# Swapping side chains on a minibinder for the nitrite reductase small subunit

A leucine on one of the target's strands lies in the middle of this site, with a lysine and an arginine on its flanks. The target is the small subunit of nitrite reductase (NADH) from Gammaproteobacteria, and a 93-residue minibinder meets it mainly with two helices. Every structure and outcome here is a computed prediction, untested by experiment.

Target sequence: MAAKFQKICQLDDIIPGTGVCALVNGEQVAVFRPRENDEVFAISNRDPFANSNVLSRGLTGEHQGELWVASPLKKQHFNLVTGACMEDERFNVKTYKVRVANGHVEISA

Starting binder: MSVKELQKKQKEKIEKIRKEKGEELAEKLFDSHLDFLFLEAMKDEDFSEEEIKEKIKKIKEKDEKILKEGGDLIVVSVLFKDEKELLDYIKKQ

This is the structural model for those sequences.
């Protein structure tokens, strides 16, 4: 089981509307806080089109209830819930279980 | 102001412009902000200083067209007078 969570940072370390990068069990994980609340989402930091770890630096957005991040290098959009590339379904990024507990963001990898 | 704080403020302004001036201008401003974030990311990737300077030139050319349409969120073209100032800011982040 993947139920063992690691503390990554405080929720308030993530400016709403942005993301940060954390190293979890050797994997670079992008953690996003897209709204002014406690919702957080975690996906791989790797942009598969650029083969570079840059997604946490991307710009988040929302369209018709779907939350996404746009890669700064290749500008493709990745759904924050599913990891799917919205322009090309053949590509997706790994998603991670993430939660907020006692003011801390925790990730199970 | 940090890049993350600037990112938040500009995202908010882009959505206000989307409501007031329409989707097309808002998307151009969103794309321009992505270009700035590209420049920030280039410092950690295998890009030469010459490649970064060329990217800045192309961004400024694109941004000049957006400025005529009333865009005021164009970080590269508005907040930094030259490429040295931009590079110095990015390196500090």
């Amino acid at each position: 089981m993947a139920a063992k969570f690691q503390k990554i940072c405080q929720l308030d370390d993530i400016i709403p509307g942005t993301g940060v990068c954390a190293l979890v069990n050797g994997e670079q994980v992008a953690v996003f806080r897209p709204r002014e609340n406690d919702e957080v989402f975690a996906i791989s930091n790797r942009d598969p089109f650029a083969n570079s770890n840059v997604l946490s630096r991307g710009l988040t957005g929302e369209h018709q209830g779907e939350l996404w991040v746009a890669s700064p290098l290749k500008k493709q959009h990745f759904n924050l819930v599913t990891g799917a590339c919205m322009e090309d379904e053949r590509f997706n990024v790994k998603t991670y279980k993430v939660r907020v507990a006692n003011g801390h963001v925790e990730i199970s990898a | 102001m940090s890049v993350k704080e600037l990112q938040k403020k500009q995202k908010e302004k882009i959505e206000k412009i989307r409501k007031e001036k329409g989707e097309e201008l808002a998307e151009k401003l969103f794309d321009s902000h992505l270009d700035f974030l590209f420049l920030e990311a280039m410092k950690d990737e295998d890009f030469s200083e010459e490649e970064i300077k060329e990217k800045i030139k192309k961004i400024k050319e694109k941004d000049e067209k957006i400025l005529k349409e009333g865009g005021d969120l164009i970080v590269v073209s508005v907040l930094f007078k030259d490429e040295k100032e931009l590079l110095d800011y990015i390196k500090k982040q």

Each round makes one swap in the reference, the best binder so far.

## Round 1: F30L

The binder's Phe30, on helix 2, rests against target Leu59, Trp68 and Ala70. What happens with leucine there?

The variant scores far below the reference and has no reliable pose. Leucine probably cannot cover the surface that the ring spans.

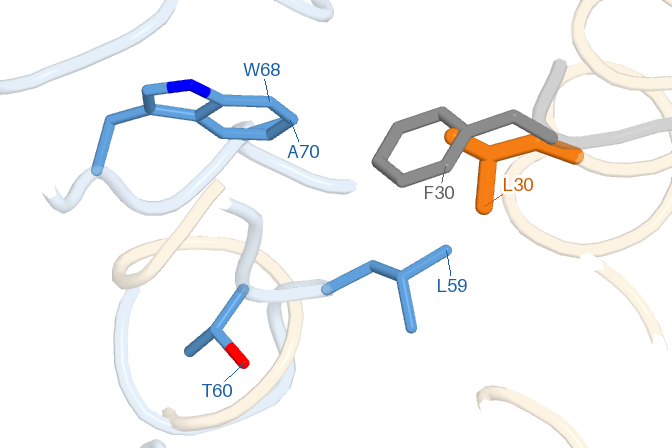
F30L overlaid on the earlier pose, with the old side chain gray, the new one orange, and target Leu59, Thr60, Trp68 and Ala70 blue. Only one of the repeated predictions is pictured each time, with dashes for its possible hydrogen bonds; the discussion ignores those that don't recur across predictions.

## Round 2: L34K

How does lysine fare in place of the binder's Leu34, which touches target Leu59, Ala70 and Lys75 from helix 2?

Predicted affinity decreases, and the binder's placement is uncertain. A positive charge likely suits neither the nonpolar patch nor the target's Lys75.

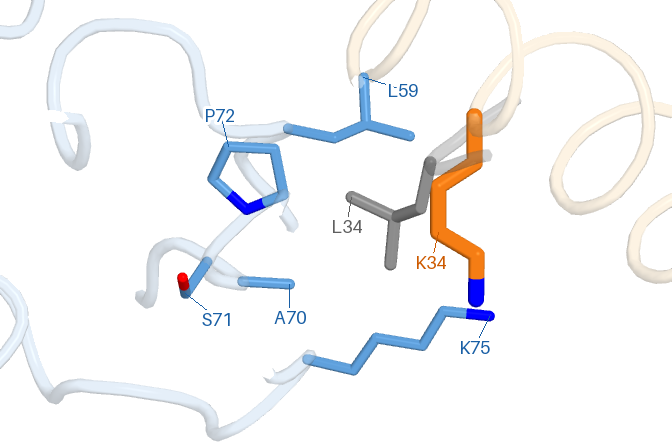
L34K overlaid on the earlier pose, near target Leu59, Ala70 and Lys75.

## Round 3: Q7Y

On helix 1, binder Gln7 touches target Thr18 and Leu59 and hydrogen-bonds to the Gly58 backbone. What does tyrosine do?

The predicted effect is strongly negative, with no dependable pose. A bulky ring probably cannot reproduce the slender amide's backbone bond.

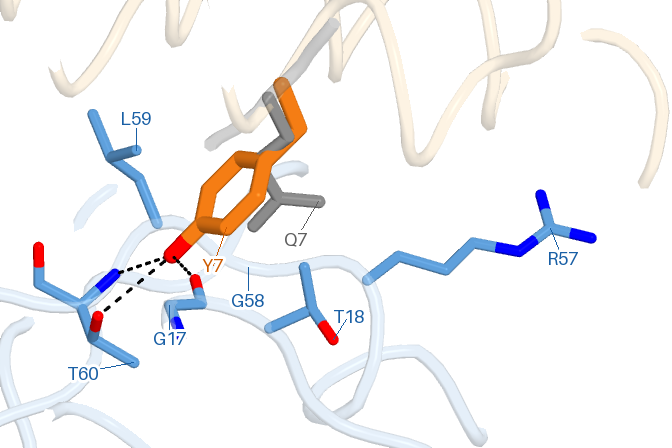
Q7Y beside target Thr18, Gly58 and Leu59.

## Round 4: H33L

What if the binder's His33, on helix 2 against target Leu59, becomes leucine?

Predicted affinity increases greatly, and this variant becomes the reference. Leu33 still meets target Leu59, plausibly as a better nonpolar match than histidine. Binder Lys11 gains contact with target Leu59 and the Gly17 backbone, while binder Phe30 loses target Ala70.

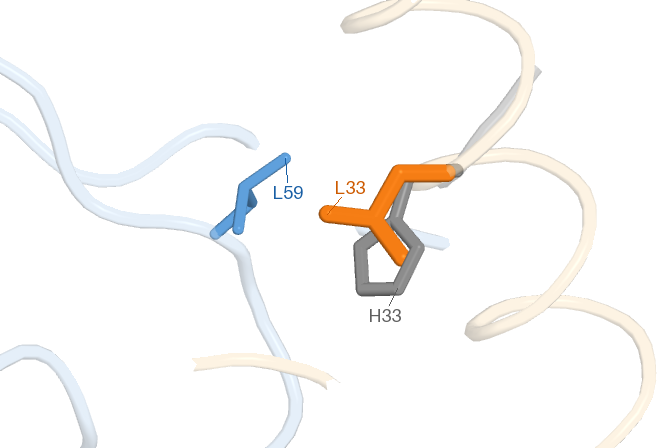
H33L next to target Leu59.

## Round 5: D35G

Binder Asp35, on helix 2, forms a salt bridge with target Lys75. What follows a swap to glycine?

The design scores far below the reference and cannot be placed reliably. Glycine removes the charge and may also loosen the helix.

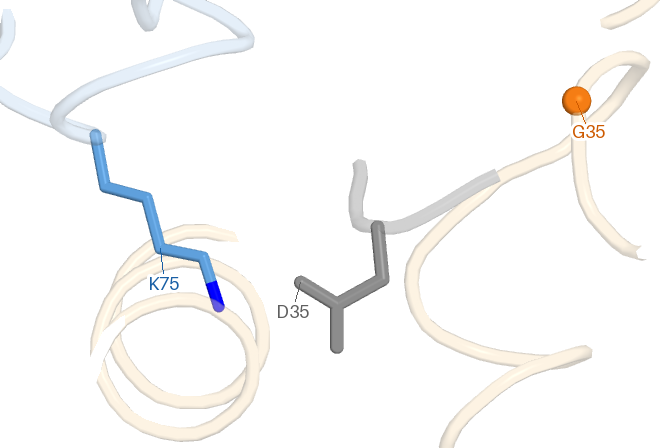
D35G overlaid on the earlier pose, with target Lys75.

## Round 6: D31W

One turn away, binder Asp31 also pairs with target Lys75. How does tryptophan compare?

Predicted affinity decreases sharply, and no trustworthy pose emerges. Lost charge pairing, added bulk or both could be responsible.

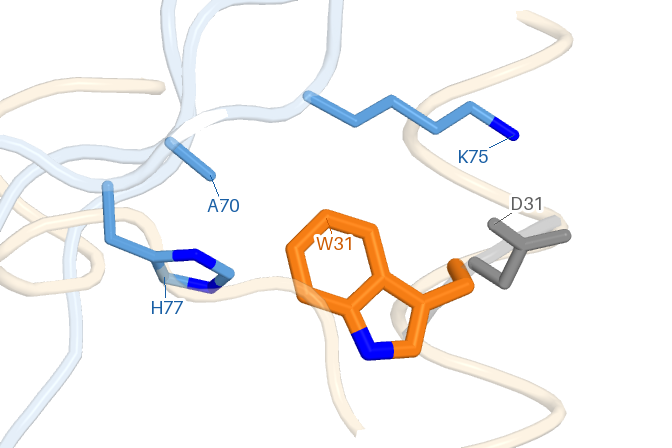
D31W overlaid on the earlier pose, near target Ala70, Lys75 and His77.

## Round 7: L34F

Binder Leu34 now touches target Ala70, Pro72 and Lys75. What does phenylalanine change?

The predicted effect is large and negative. The ring meets target Leu59, Ala70 and Lys75. Despite new contacts elsewhere, binder Asp35 loses its salt bridge, Gln7 its backbone bond and Phe38 its contact with target Pro72, suggesting that the bulk shifts the interface.

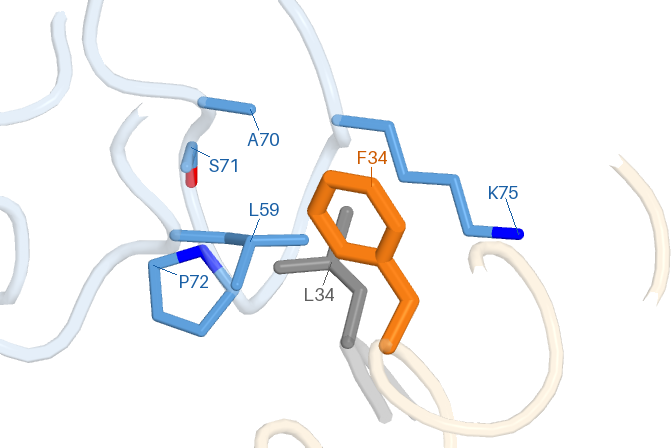
L34F among target Leu59, Ala70, Pro72 and Lys75.

## Round 8: K8M

Binder Lys8, on helix 1, lies along target Ile15 and Pro16 and pairs with Glu36. What comes of methionine?

It scores below the reference. Met8 touches target Gly17 and Thr18 instead, and binder Lys4 and Gln7 each lose a backbone bond. The salt bridge may help hold helix 1 in position.

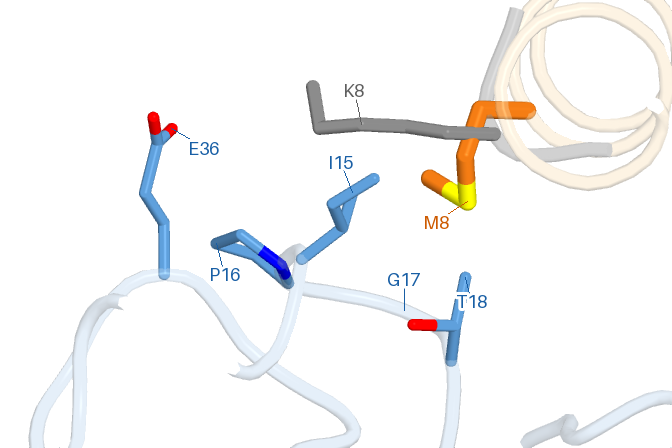
K8M with target Ile15, Pro16, Gly17, Thr18 and Glu36.

## Round 9: L37F

What happens when binder Leu37, another helix 2 partner of target Leu59, becomes phenylalanine?

Predicted affinity decreases. Phe37 keeps that partner, and binder Lys8 loses target Pro16. These contacts do not clearly explain the drop.

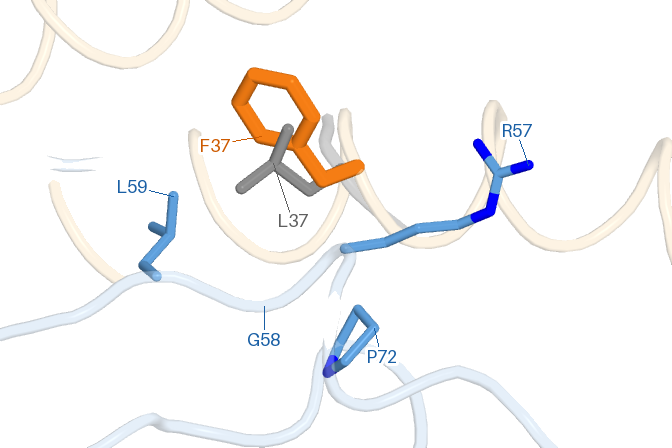
L37F near target Arg57, Gly58, Leu59 and Pro72.

## Round 10: Q7F

Binder Gln7 still meets target Thr18, Leu59 and the Gly58 backbone. How does phenylalanine fare there?

The variant scores far below the reference, its pose unresolved. As with tyrosine, the likely trouble is a ring where a hydrogen-bonding amide fits.

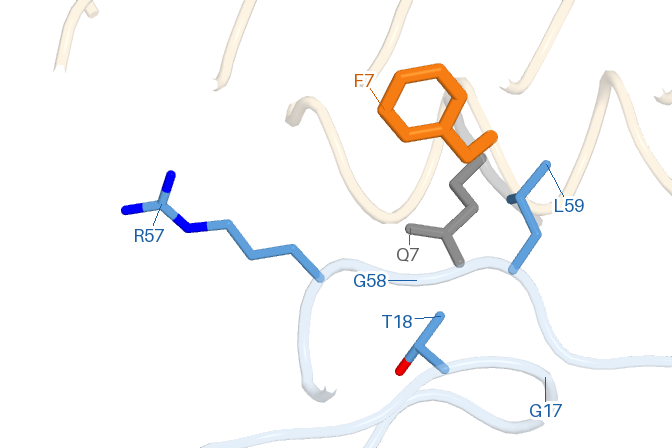
Q7F beside target Thr18, Gly58 and Leu59.

## Round 11: L25I

Binder Leu25, on helix 2, makes no lasting contact with the target. What does isoleucine do?

The predicted effect is about neutral, and the reference stays. Ile25 also sits clear of the target, which probably explains why this conservative swap matters little.

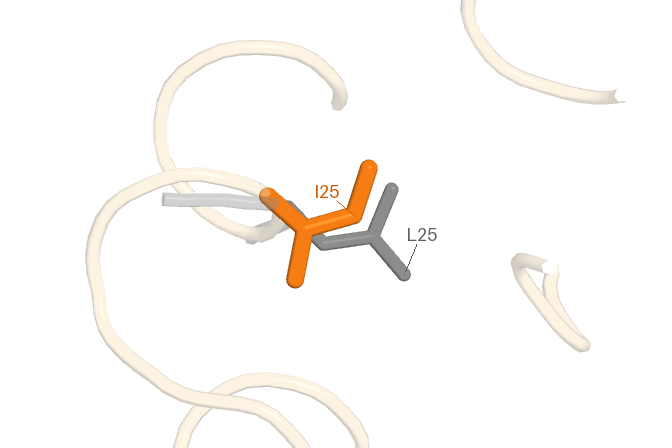
L25I, with no target residue near enough to show.

## Round 12: F38I

On helix 2, binder Phe38 covers the target's loop residues Pro72 and Leu73. What if it becomes isoleucine?

Predicted affinity decreases steeply, leaving no convincing pose. The shorter, branched side chain may fail to reach the loop, and aromatic rings often sit well against proline.

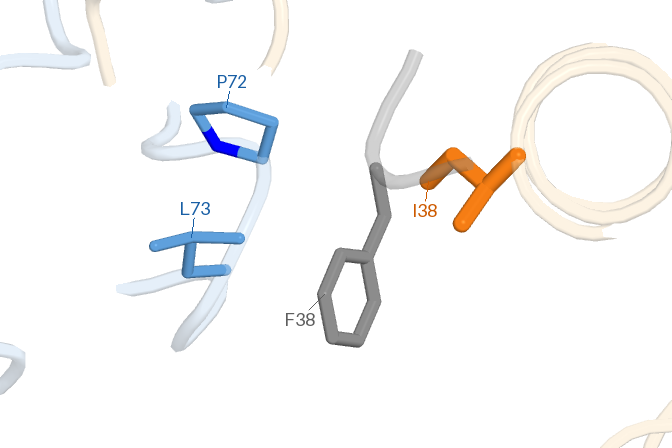
F38I overlaid on the earlier pose, by target Pro72 and Leu73.

## Round 13: D31E

How does glutamate compare with binder Asp31 as a partner for target Lys75?

It scores far below the reference, with no reliable placement. Since the charge is unchanged, side-chain length and geometry appear to matter here.

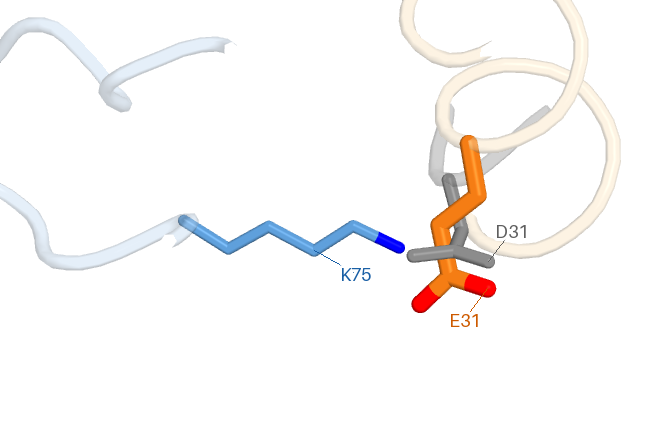
D31E overlaid on the earlier pose, with target Lys75.

## Round 14: E40D

Binder Glu40, on helix 2, forms a salt bridge with target Arg57. What does shortening it to aspartate do?

Predicted affinity is essentially unchanged, and the swap is not kept. The bridge persists, so either length seems to serve, although binder Gln7 loses target Thr18.

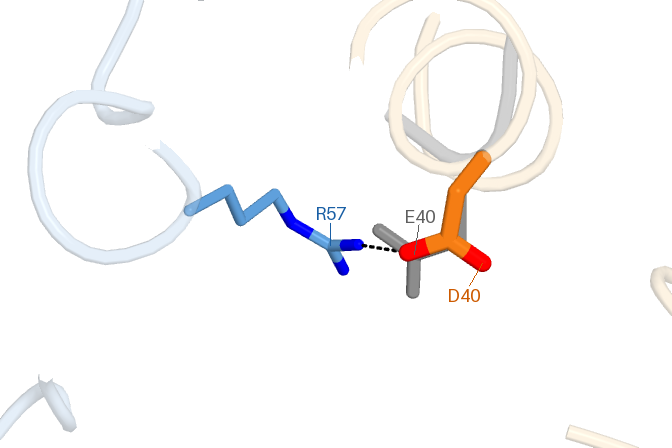
E40D next to target Arg57.

## Round 15: K4R

On helix 1, binder Lys4 touches target Thr18 and hydrogen-bonds to the backbones of Gly19 and Ser56. What happens with arginine?

The variant scores above the reference and replaces it. Arg4 keeps target Thr18 but lacks those hydrogen bonds, and binder Lys11 loses its bond to target Gly17. The contacts leave the gain unexplained.

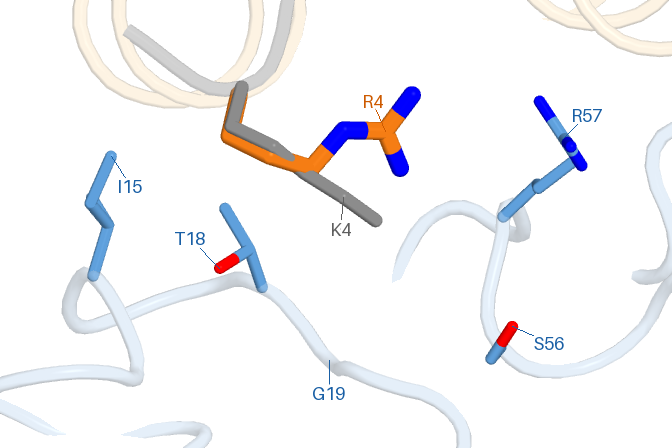
K4R among target Thr18, Gly19, Ser56 and Arg57.

## Round 16: E40F

What if binder Glu40, paired with target Arg57, becomes phenylalanine?

The predicted effect is positive, and the swap is carried forward. Phe40 lies against target Arg57, perhaps through a cation–π interaction that serves better than either acid's salt bridge. Binder Arg4 gains target Val20 and binder Leu34 gains target Gly58 and Ser71, while binder Lys8 loses target Pro16.

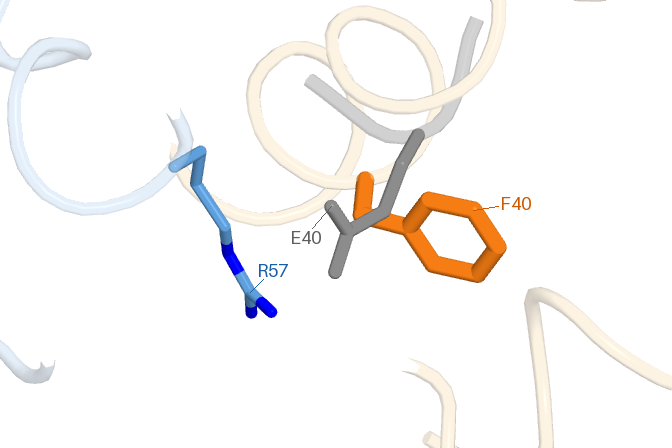
E40F next to target Arg57.

## Round 17: D35E

Binder Asp35 still pairs with target Lys75. What does lengthening it to glutamate do?

Predicted affinity decreases greatly. Glu35 keeps its salt bridge, but binder Asp31 loses its own, suggesting that the longer acid upsets their shared hold on the lysine. Binder Glu45 also loses a bond to the target's Asn53 backbone.

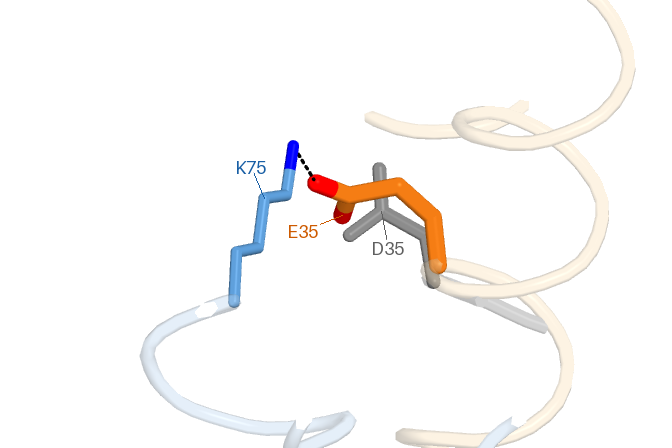
D35E next to target Lys75.

## H33L+K4R+E40F

Which design ranks highest? H33L+K4R+E40F scores far above the start, and its interface is predicted with confidence.

Final binder: MSVRELQKKQKEKIEKIRKEKGEELAEKLFDSLLDFLFLFAMKDEDFSEEEIKEKIKKIKEKDEKILKEGGDLIVVSVLFKDEKELLDYIKKQ

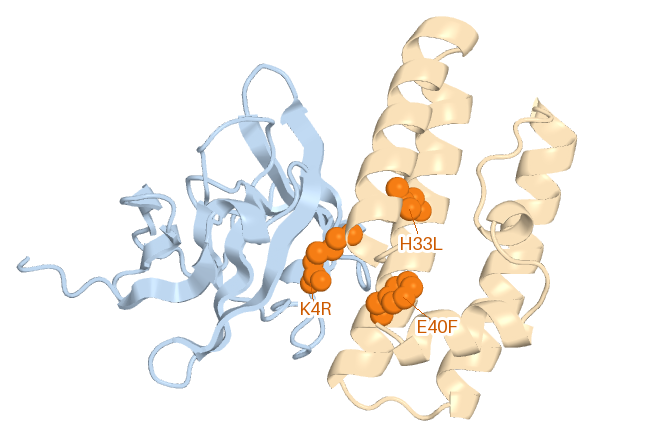
The final complex, with the target pale blue, the binder pale orange and the H33L+K4R+E40F side chains as orange spheres.

What does this target want from a binder? The predictions favor a nonpolar face on helix 2. Leucines at binder positions 33, 34 and 37 gather around target Leu59, with Phe30 against target Trp68 and Phe38 over the target's Pro72 and Leu73. Smaller side chains at 30 or 38, phenylalanine at 34 or 37, histidine at 33 and lysine at 34 are disfavored.

Beside that face, target Lys75 is best matched by aspartates at binder positions 31 and 35, where even glutamate carries a large predicted cost. Facing target Arg57, phenylalanine at binder position 40 is favored over an acid.

On helix 1, the predictions favor arginine at 4, lysine at 8 to pair with target Glu36, and glutamine at 7 to reach the target's Gly58 backbone, a spot where aromatic rings fare poorly.